# Nanobody substitutions against a Legionella DUF4286 family protein

The target is a DUF4286 family protein from Legionella.

Target sequence: MINQDNIIYEVNVCTHADIADEYYSWLREHTQQMLSFSGFKEVSILKEIKSDVKNLHYFTVHYYVESLHALEQYLSQHAEYMRAQALEKFSGQFTVSRRVFAVVYENRQ

Starting nanobody, numbered sequentially along the chain: EVQLQASGGGLVQAGGSLRLSCAASGRSSGFLRTAWFRQAPGKEREFVTAIALDGRTTSYTDSVKGRFTISRDNAKNTVYLEMNSLKPEDTAVYYCATDNNPEVDLSGDPSEYKYWGQGTQVTVSS

Here is the predicted structure of the unmutated complex.
Amino acid sequence: MINQDNIIYEVNVCTHADIADEYYSWLREHTQQMLSFSGFKEVSILKEIKSDVKNLHYFTVHYYVESLHALEQYLSQHAEYMRAQALEKFSGQFTVSRRVFAVVYENRQ
Amino acid sequence: EVQLQASGGGLVQAGGSLRLSCAASGRSSGFLRTAWFRQAPGKEREFVTAIALDGRTTSYTDSVKGRFTISRDNAKNTVYLEMNSLKPEDTAVYYCATDNNPEVDLSGDPSEYKYWGQGTQVTVSS
């Protein structure tokens, strides 16, 4: 059974190294805006340790969203506008892919 | 604007190998997803393989799986197609194509690719 609460919305971004610092600075601000949407609780920006691909920078963003319903509301109502911001500034210089996970077990100390 | 130069074609015996290169240049760096298409005389252009900027997401048409390998070197803005175990039916003009779509959905539809290189001829003799 897949729990529709405790959702991770994962956004994977690959950029050219030339713009990676500018992209990261923009991403910090962008992710704060994302937290304003209902049900978006936390965000982590992750960088891959020991990447083998030269001249590329990889970022993974995990948004912790309280429910799949909240994520679906964002996707239907806001995602197009939010995604357009990256295209306006960085068109031709990044790629993106997305996955959605349900957290089925978590133990934090 | 992106300009593509495809090279590395030639004549090779069946069972042989070739390496094609697709080098990108121009003012825009929109070399995001890159595909190889091929066209044999009297046939429609067909999708062969594609790779995303991440260098990890790839797609291959069934007839080349296990024989062809796509890769990229972003320091040189170049995509490579390593072709092994070549067959006479691989004979075609090979075209590289790219666009600036950031989504890593690798399409086999030629109309989705905005920039095209000149072709390079691959001829496989029996």

All structures and outcomes here are computed predictions, and none has been confirmed by experiment.

## 1. V104T

Nanobody V104, in CDR3, becomes threonine. The starting design, which is the first incumbent, has no reliably placed complex, so the valine has no assignable partners. The calculation rates the two about equally, and V104 stays. The variant is also unplaced: exchanging a methyl for a hydroxyl at similar size makes no evident difference.

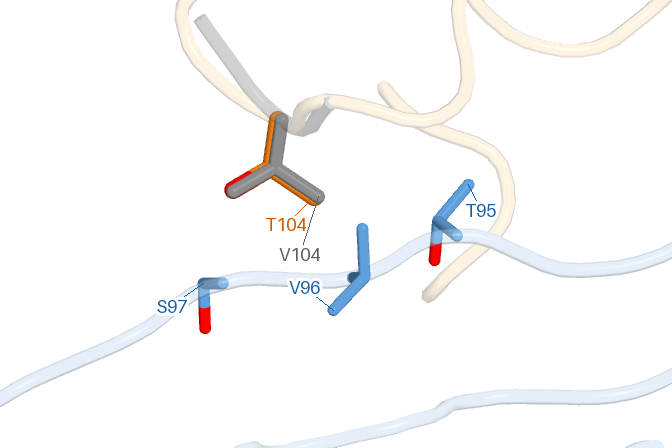
V104T near target T95, V96 and S97, with the old side chain gray, the new one orange and target residues blue. In every panel, a dashed line is a polar contact in that particular model; a bond that most other predictions lack is treated as absent in the text.

## 2. N100A

Alanine replaces N100 in CDR3, removing an amide whose contacts are unknown. The result is essentially unchanged, and the incumbent stands. The binding mode remains uncertain, so this says little about what the amide could contribute to a well-defined interface.

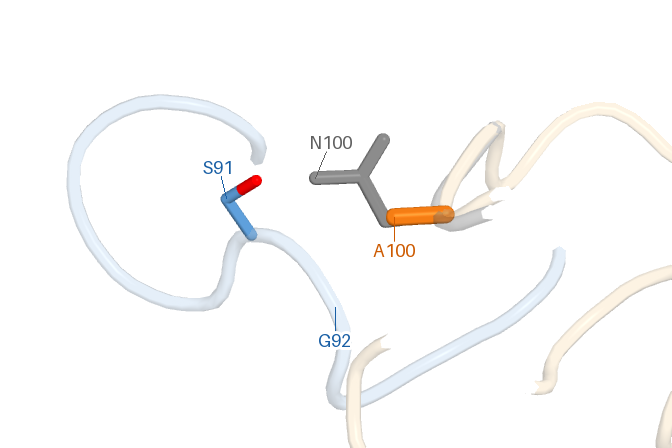
N100A beside target S91 and G92.

## 3. N100P

The same asparagine, still without known partners, becomes proline. The calculation is again indifferent, and N100 is retained. Proline restricts the backbone and removes its NH donor, but that constraint brings no dependable placement on the target.

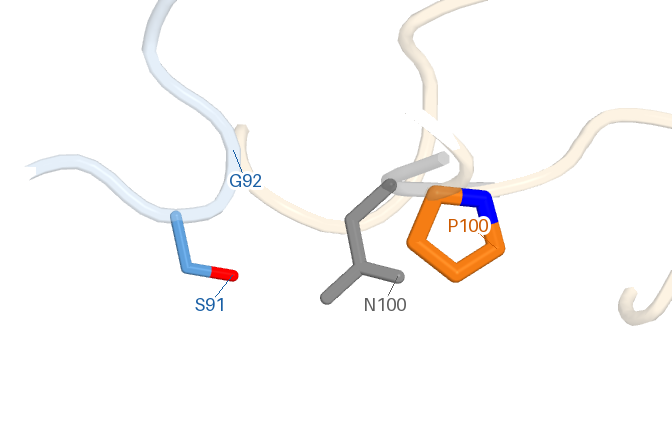
N100P with target S91 and G92.

## 4. D54L

In CDR2, D54 becomes leucine, trading a carboxylate with undetermined contacts for a hydrocarbon of similar shape. The variant is disfavored by the calculation and dropped. Its orientation on the target is unresolved. The position may prefer a charged or small polar residue, though no contact is available to support that reading.

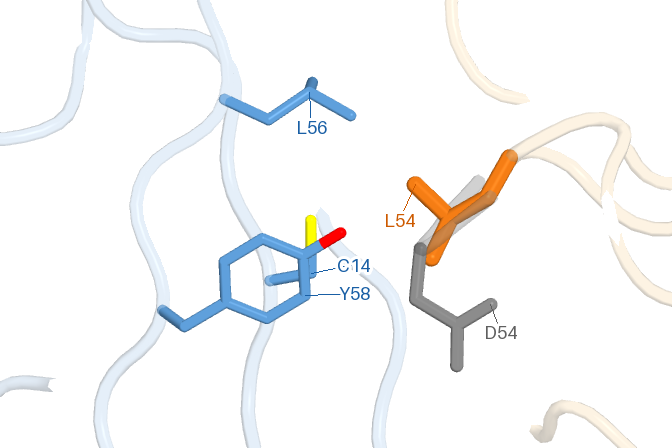
D54L near target C14, L56 and Y58.

## 5. D54Y

Tyrosine now replaces nanobody D54, whose partners remain undefined. The calculation disfavors this substitution too, and aspartate stays. There is no trustworthy complex to inspect. Both replacements add bulk and remove the negative charge, so either change could be responsible.

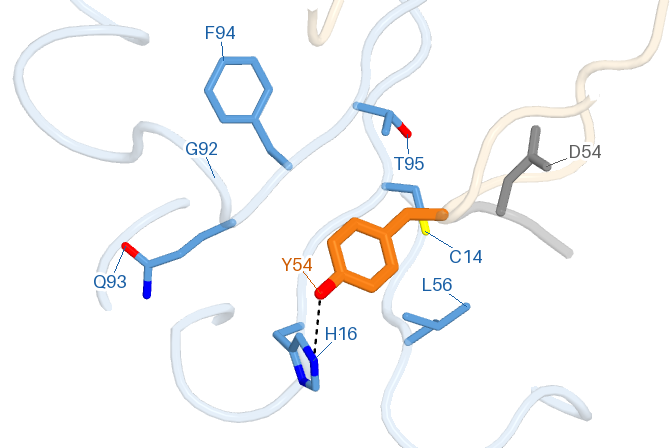
D54Y among target C14, H16, L56 and G92 through T95.

## 6. V104A

CDR3 residue V104, with no established contacts, is shortened to alanine. The variant comes out about level with the incumbent and is not adopted. The nanobody still has no settled position, so reducing this side chain does no more than making it polar.

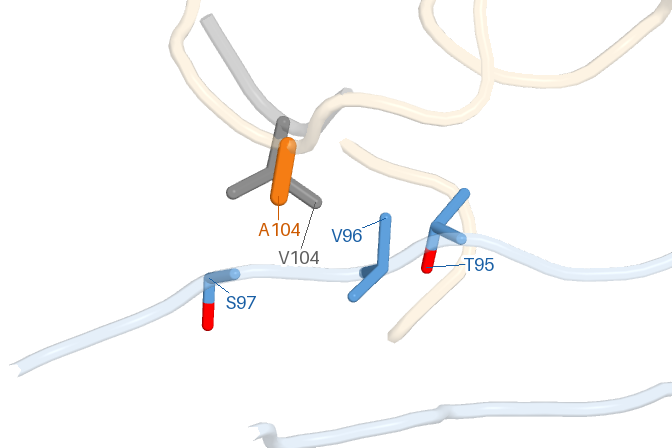
V104A alongside target T95, V96 and S97.

## 7. P102G

Glycine replaces P102 in CDR3, another residue whose partners cannot be assigned. This is disfavored, and proline is kept. The variant has no reliable interface to explain the loss. One possibility is that proline holds the loop in a useful shape, which flexible glycine would relax.

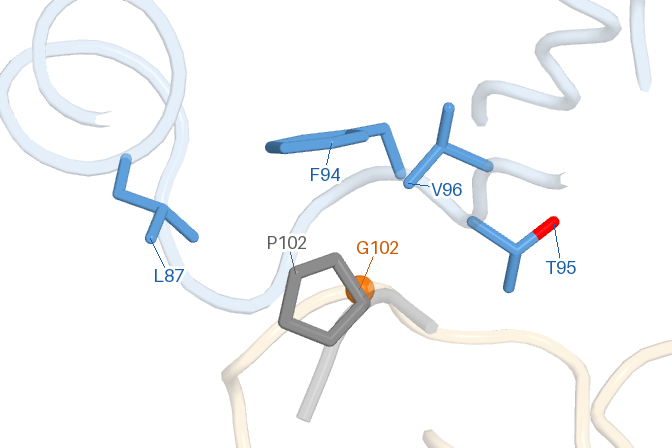
P102G near target L87, F94, T95 and V96.

## 8. V104L

Nanobody V104, still without assignable contacts, is lengthened by one carbon to leucine. The calculation favors the variant, which becomes the incumbent.

The complex now has a credible arrangement. L104 lies against target T95 and S97, and its backbone hydrogen bonds to the backbone of target V96, all on one strand. Leucine probably reaches across this strand in a way that valine, threonine and alanine cannot, helping to seat the main chains together.

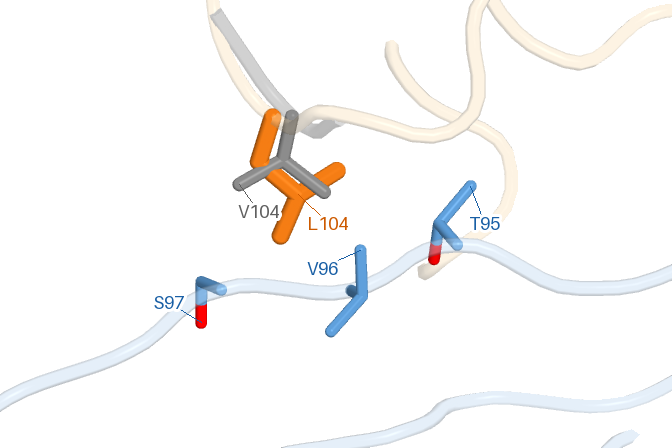
V104L with target T95, V96 and S97.

## 9. G55M

With L104 in place, G55 in CDR2 becomes methionine. The glycine makes no consistent contact with the target. This substitution is favored and carried forward.

M55 rests against target V53 and L56. The likely benefit is that a flexible, nonpolar side chain covers a hydrophobic patch that glycine leaves open.

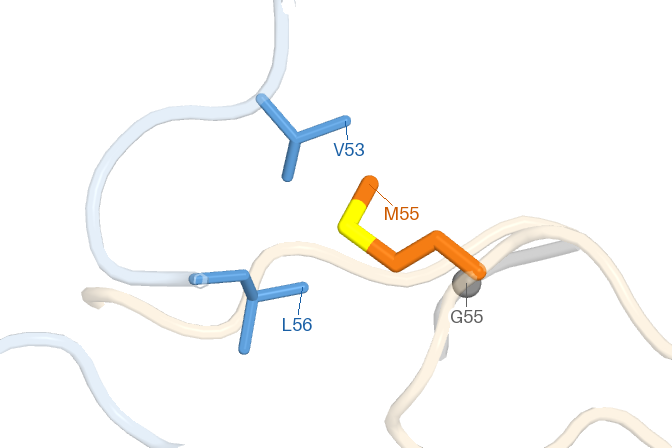
G55M beside target V53 and L56.

## 10. L32Y

CDR1 residue L32, which touches target G92 and T95, becomes tyrosine. The calculation strongly disfavors the change, and the incumbent holds.

Y32 contacts target S91 and G92 and hydrogen bonds to the G92 backbone, but no longer meets T95. Nanobody P102 also gains contact with target V96. The ring may be too large to sit comfortably against this target loop, a cost that the added interactions would not offset.

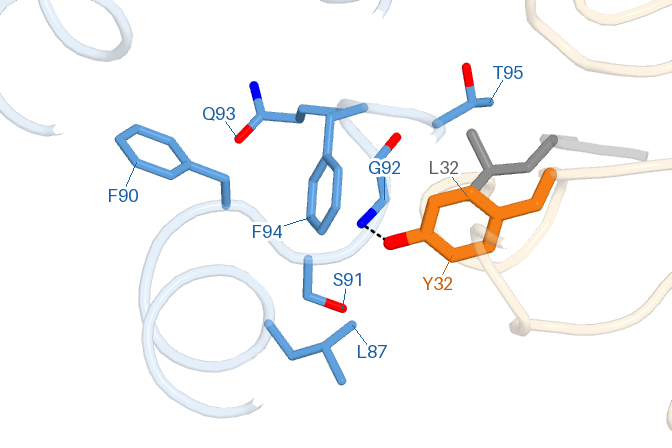
L32Y near target L87 and F90 through T95.

## 11. L32V

Valine replaces the same leucine, shortening the side chain that meets target G92 and T95. The variant is favored by the calculation and takes over as the incumbent.

V32 keeps only the G92 contact. Elsewhere, nanobody P102 gains target V96, while nanobody S29 loses target G92. A compact side chain may let the neighboring loops settle more easily. The new P102 contact is not a sufficient explanation, since it also appears with tyrosine.

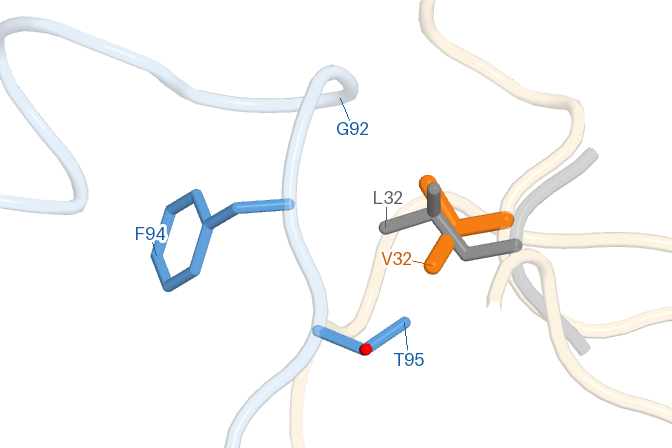
L32V with target G92, F94 and T95.

## 12. V32S

Nanobody V32, lying against target G92, becomes the smaller, polar serine. The calculation disfavors it, so valine remains.

S32 hydrogen bonds to the backbone of target F94. In CDR3, N100 gains contact with target S91, while L104 loses its packing against target V96. A hydroxyl must shed water to form an interface hydrogen bond, and the net gain may not repay the lost nonpolar contact. Taken together, the variants suggest that position 32 suits a small hydrophobic residue.

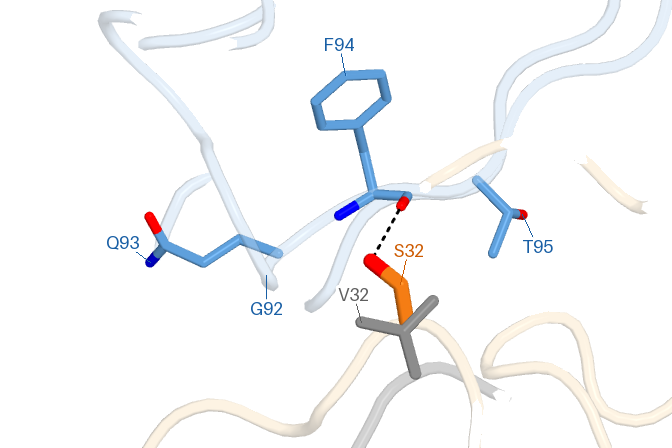
V32S beside target G92, Q93, F94 and T95.

## 13. R56F

Phenylalanine replaces R56 in CDR2, which forms a salt bridge with target E48 and leans on target Y58. The substitution is disfavored and set aside.

F56 keeps the Y58 contact and adds target V53, but cannot pair with the glutamate. The charge interaction appears to be worth more here than extra hydrophobic contact.

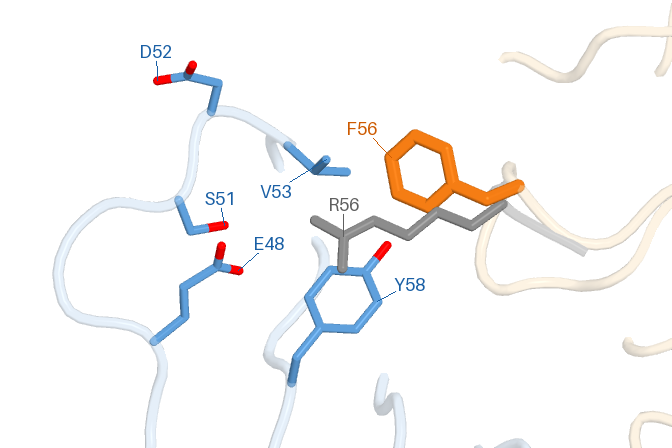
R56F among target E48, S51, D52, V53 and Y58.

## 14. E103Y

CDR3 residue E103, the salt-bridge partner of target R98, becomes tyrosine. This variant is disfavored by a wide margin, and glutamate stays.

Y103 lies against target L87, V96 and R98, while nanobody L53 in CDR2 loses contact with target L56. Loss of the charge pair is the likeliest cause. The change in a separate loop suggests that the ring may also shift how the nanobody sits.

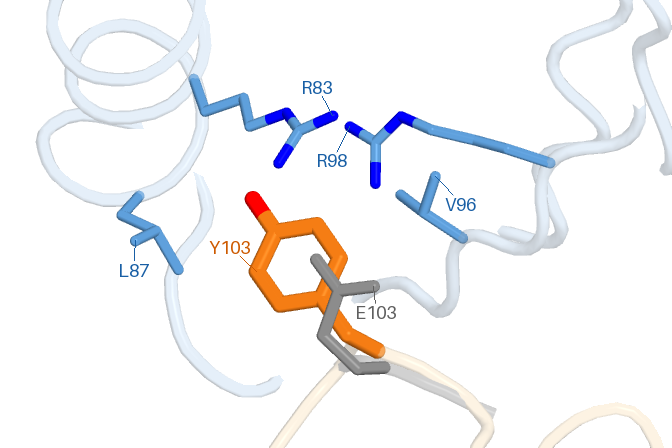
E103Y near target R83, L87, V96 and R98.

## 15. L104Y

Tyrosine replaces nanobody L104, which in the incumbent touches target T95, V96 and S97 and shares a backbone hydrogen bond with V96. The calculation heavily disfavors the variant, and leucine is retained.

Y104 still meets T95 and V96, but the S97 contact and the hydrogen bond are gone. The bulky ring probably moves the main chain out of alignment with the target strand. Even a bond between backbones can depend on side-chain fit.

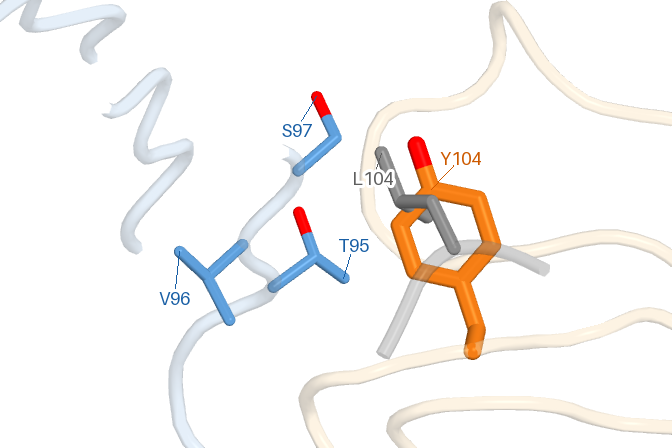
L104Y alongside target T95, V96 and S97.

## 16. S28R

In CDR1, S28 becomes arginine. The serine only grazes target G92. The calculation shows no real preference, and the incumbent is unchanged. R28 finds no lasting partner and presumably faces solvent, where its length and charge matter little.

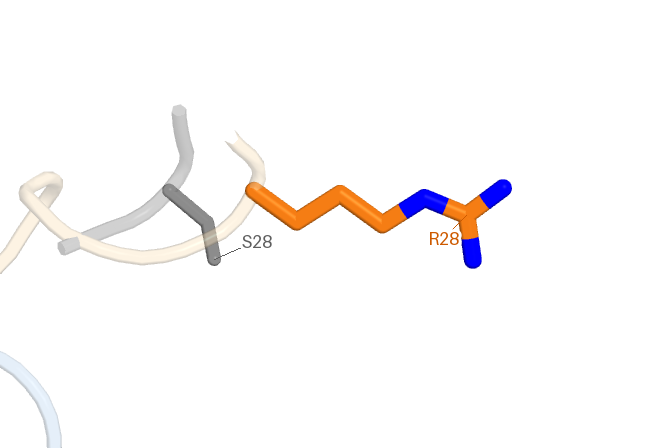
S28R, with no target residue near enough to be drawn.

## 17. M55L

Nanobody M55, which covers target V53 and L56, becomes leucine. The outcome is roughly a tie, and methionine stays.

L55 touches only target L56, and nanobody L53 loses its own contact with that residue. The contacts do not explain why these losses cost so little, though partial hydrophobic cover of the patch may be enough.

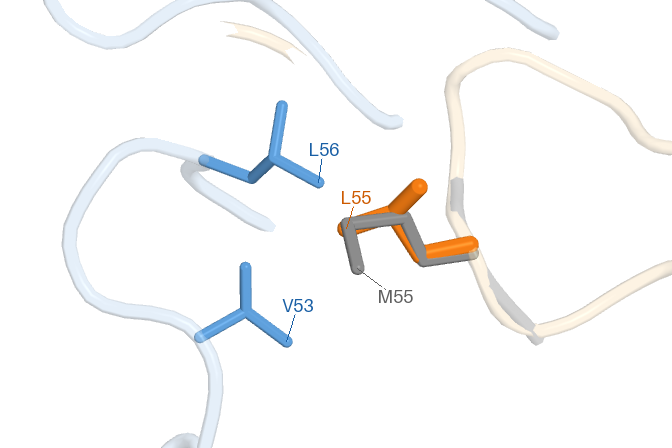
M55L with target V53 and L56.

## 18. A52G

Glycine replaces A52 in CDR2, a residue in marginal contact with target T95. The substitution is about neutral in the calculation and is not kept.

G52 has no persistent target contact. In CDR3, E103 gains contact with target V96, while L104 loses packing against target V96 and S97. The alanine methyl seems to contribute little overall, and the CDR3 shifts may partly cancel.

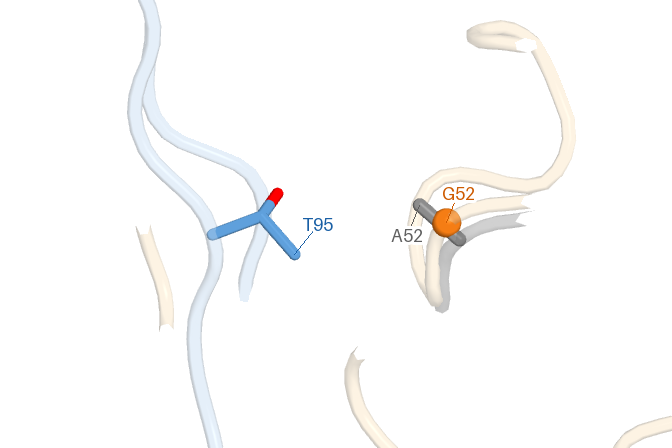
A52G beside target T95.

## 19. L104I

Nanobody L104, which spans target T95 to S97 and bonds to the V96 backbone, becomes its isomer isoleucine. The two are rated about the same, leaving the incumbent in place.

I104 preserves the hydrogen bond and the T95 and S97 contacts, while packing against target V96 passes to nanobody E103. Aliphatic character at this size appears to matter more than where the side chain branches.

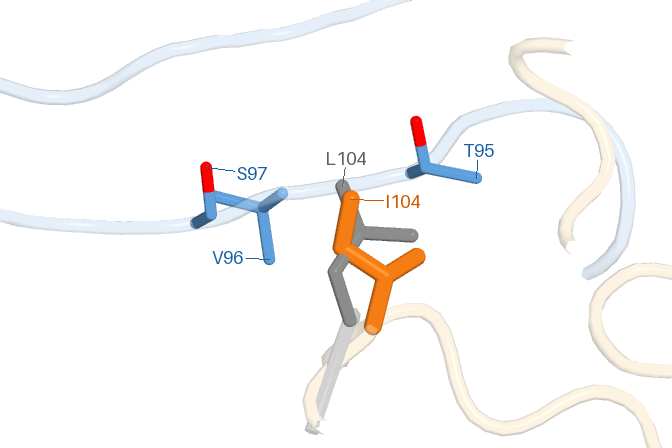
L104I near target T95, V96 and S97.

## The resulting design and what the target prefers

The best design overall carries L32V, G55M and V104L. The calculation strongly favors it over the start, and its interface is predicted with moderate confidence.

Final nanobody: EVQLQASGGGLVQAGGSLRLSCAASGRSSGFVRTAWFRQAPGKEREFVTAIALDMRTTSYTDSVKGRFTISRDNAKNTVYLEMNSLKPEDTAVYYCATDNNPELDLSGDPSEYKYWGQGTQVTVSS

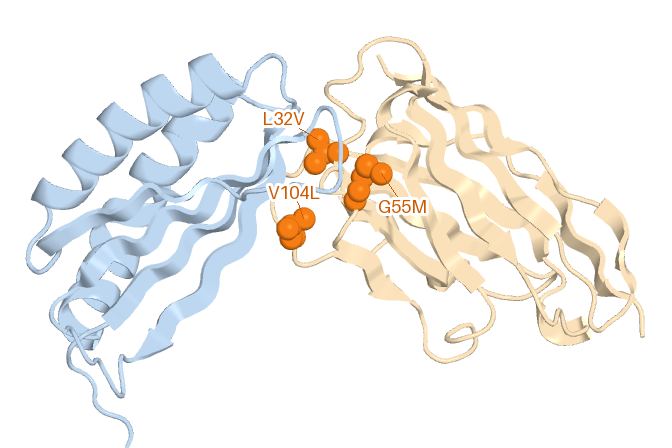
The whole final complex, with the target pale blue, the nanobody pale orange and side chains that differ from the start as orange spheres.

The predictions favor a CDR3 that lies along the target strand from F94 to R98, with nanobody P102 and L104 both making backbone hydrogen bonds to target V96. Position 104 suits leucine or isoleucine. Position 102 suits proline, which also contacts target L87, F94 and T95, and position 103 suits a glutamate opposite target R98. Nanobody N100 hydrogen bonds to target S91, but its importance is uncertain because it is varied only before the complex is defined.

In CDR2, the predictions favor methionine or leucine at 55, by the target's V53 and L56 patch, and arginine at 56 to pair with target E48. Nanobody D54, which meets target C14 and Y58, is preferred to leucine or tyrosine, though that comparison also predates a defined complex. Nanobody L53 nestles among target H16, L56 and Q93 to T95, and looks central but is untested. In CDR1, compact, nonpolar valine at 32 is the preferred partner for target G92.

The changes to avoid, according to the predictions, are tyrosine at nanobody 32 or 104, serine at 32, glycine at 102, and an aromatic ring in place of either salt bridge. Modelled binding here benefits from appropriately sized nonpolar side chains that leave the backbone pairing and the charge pairs intact.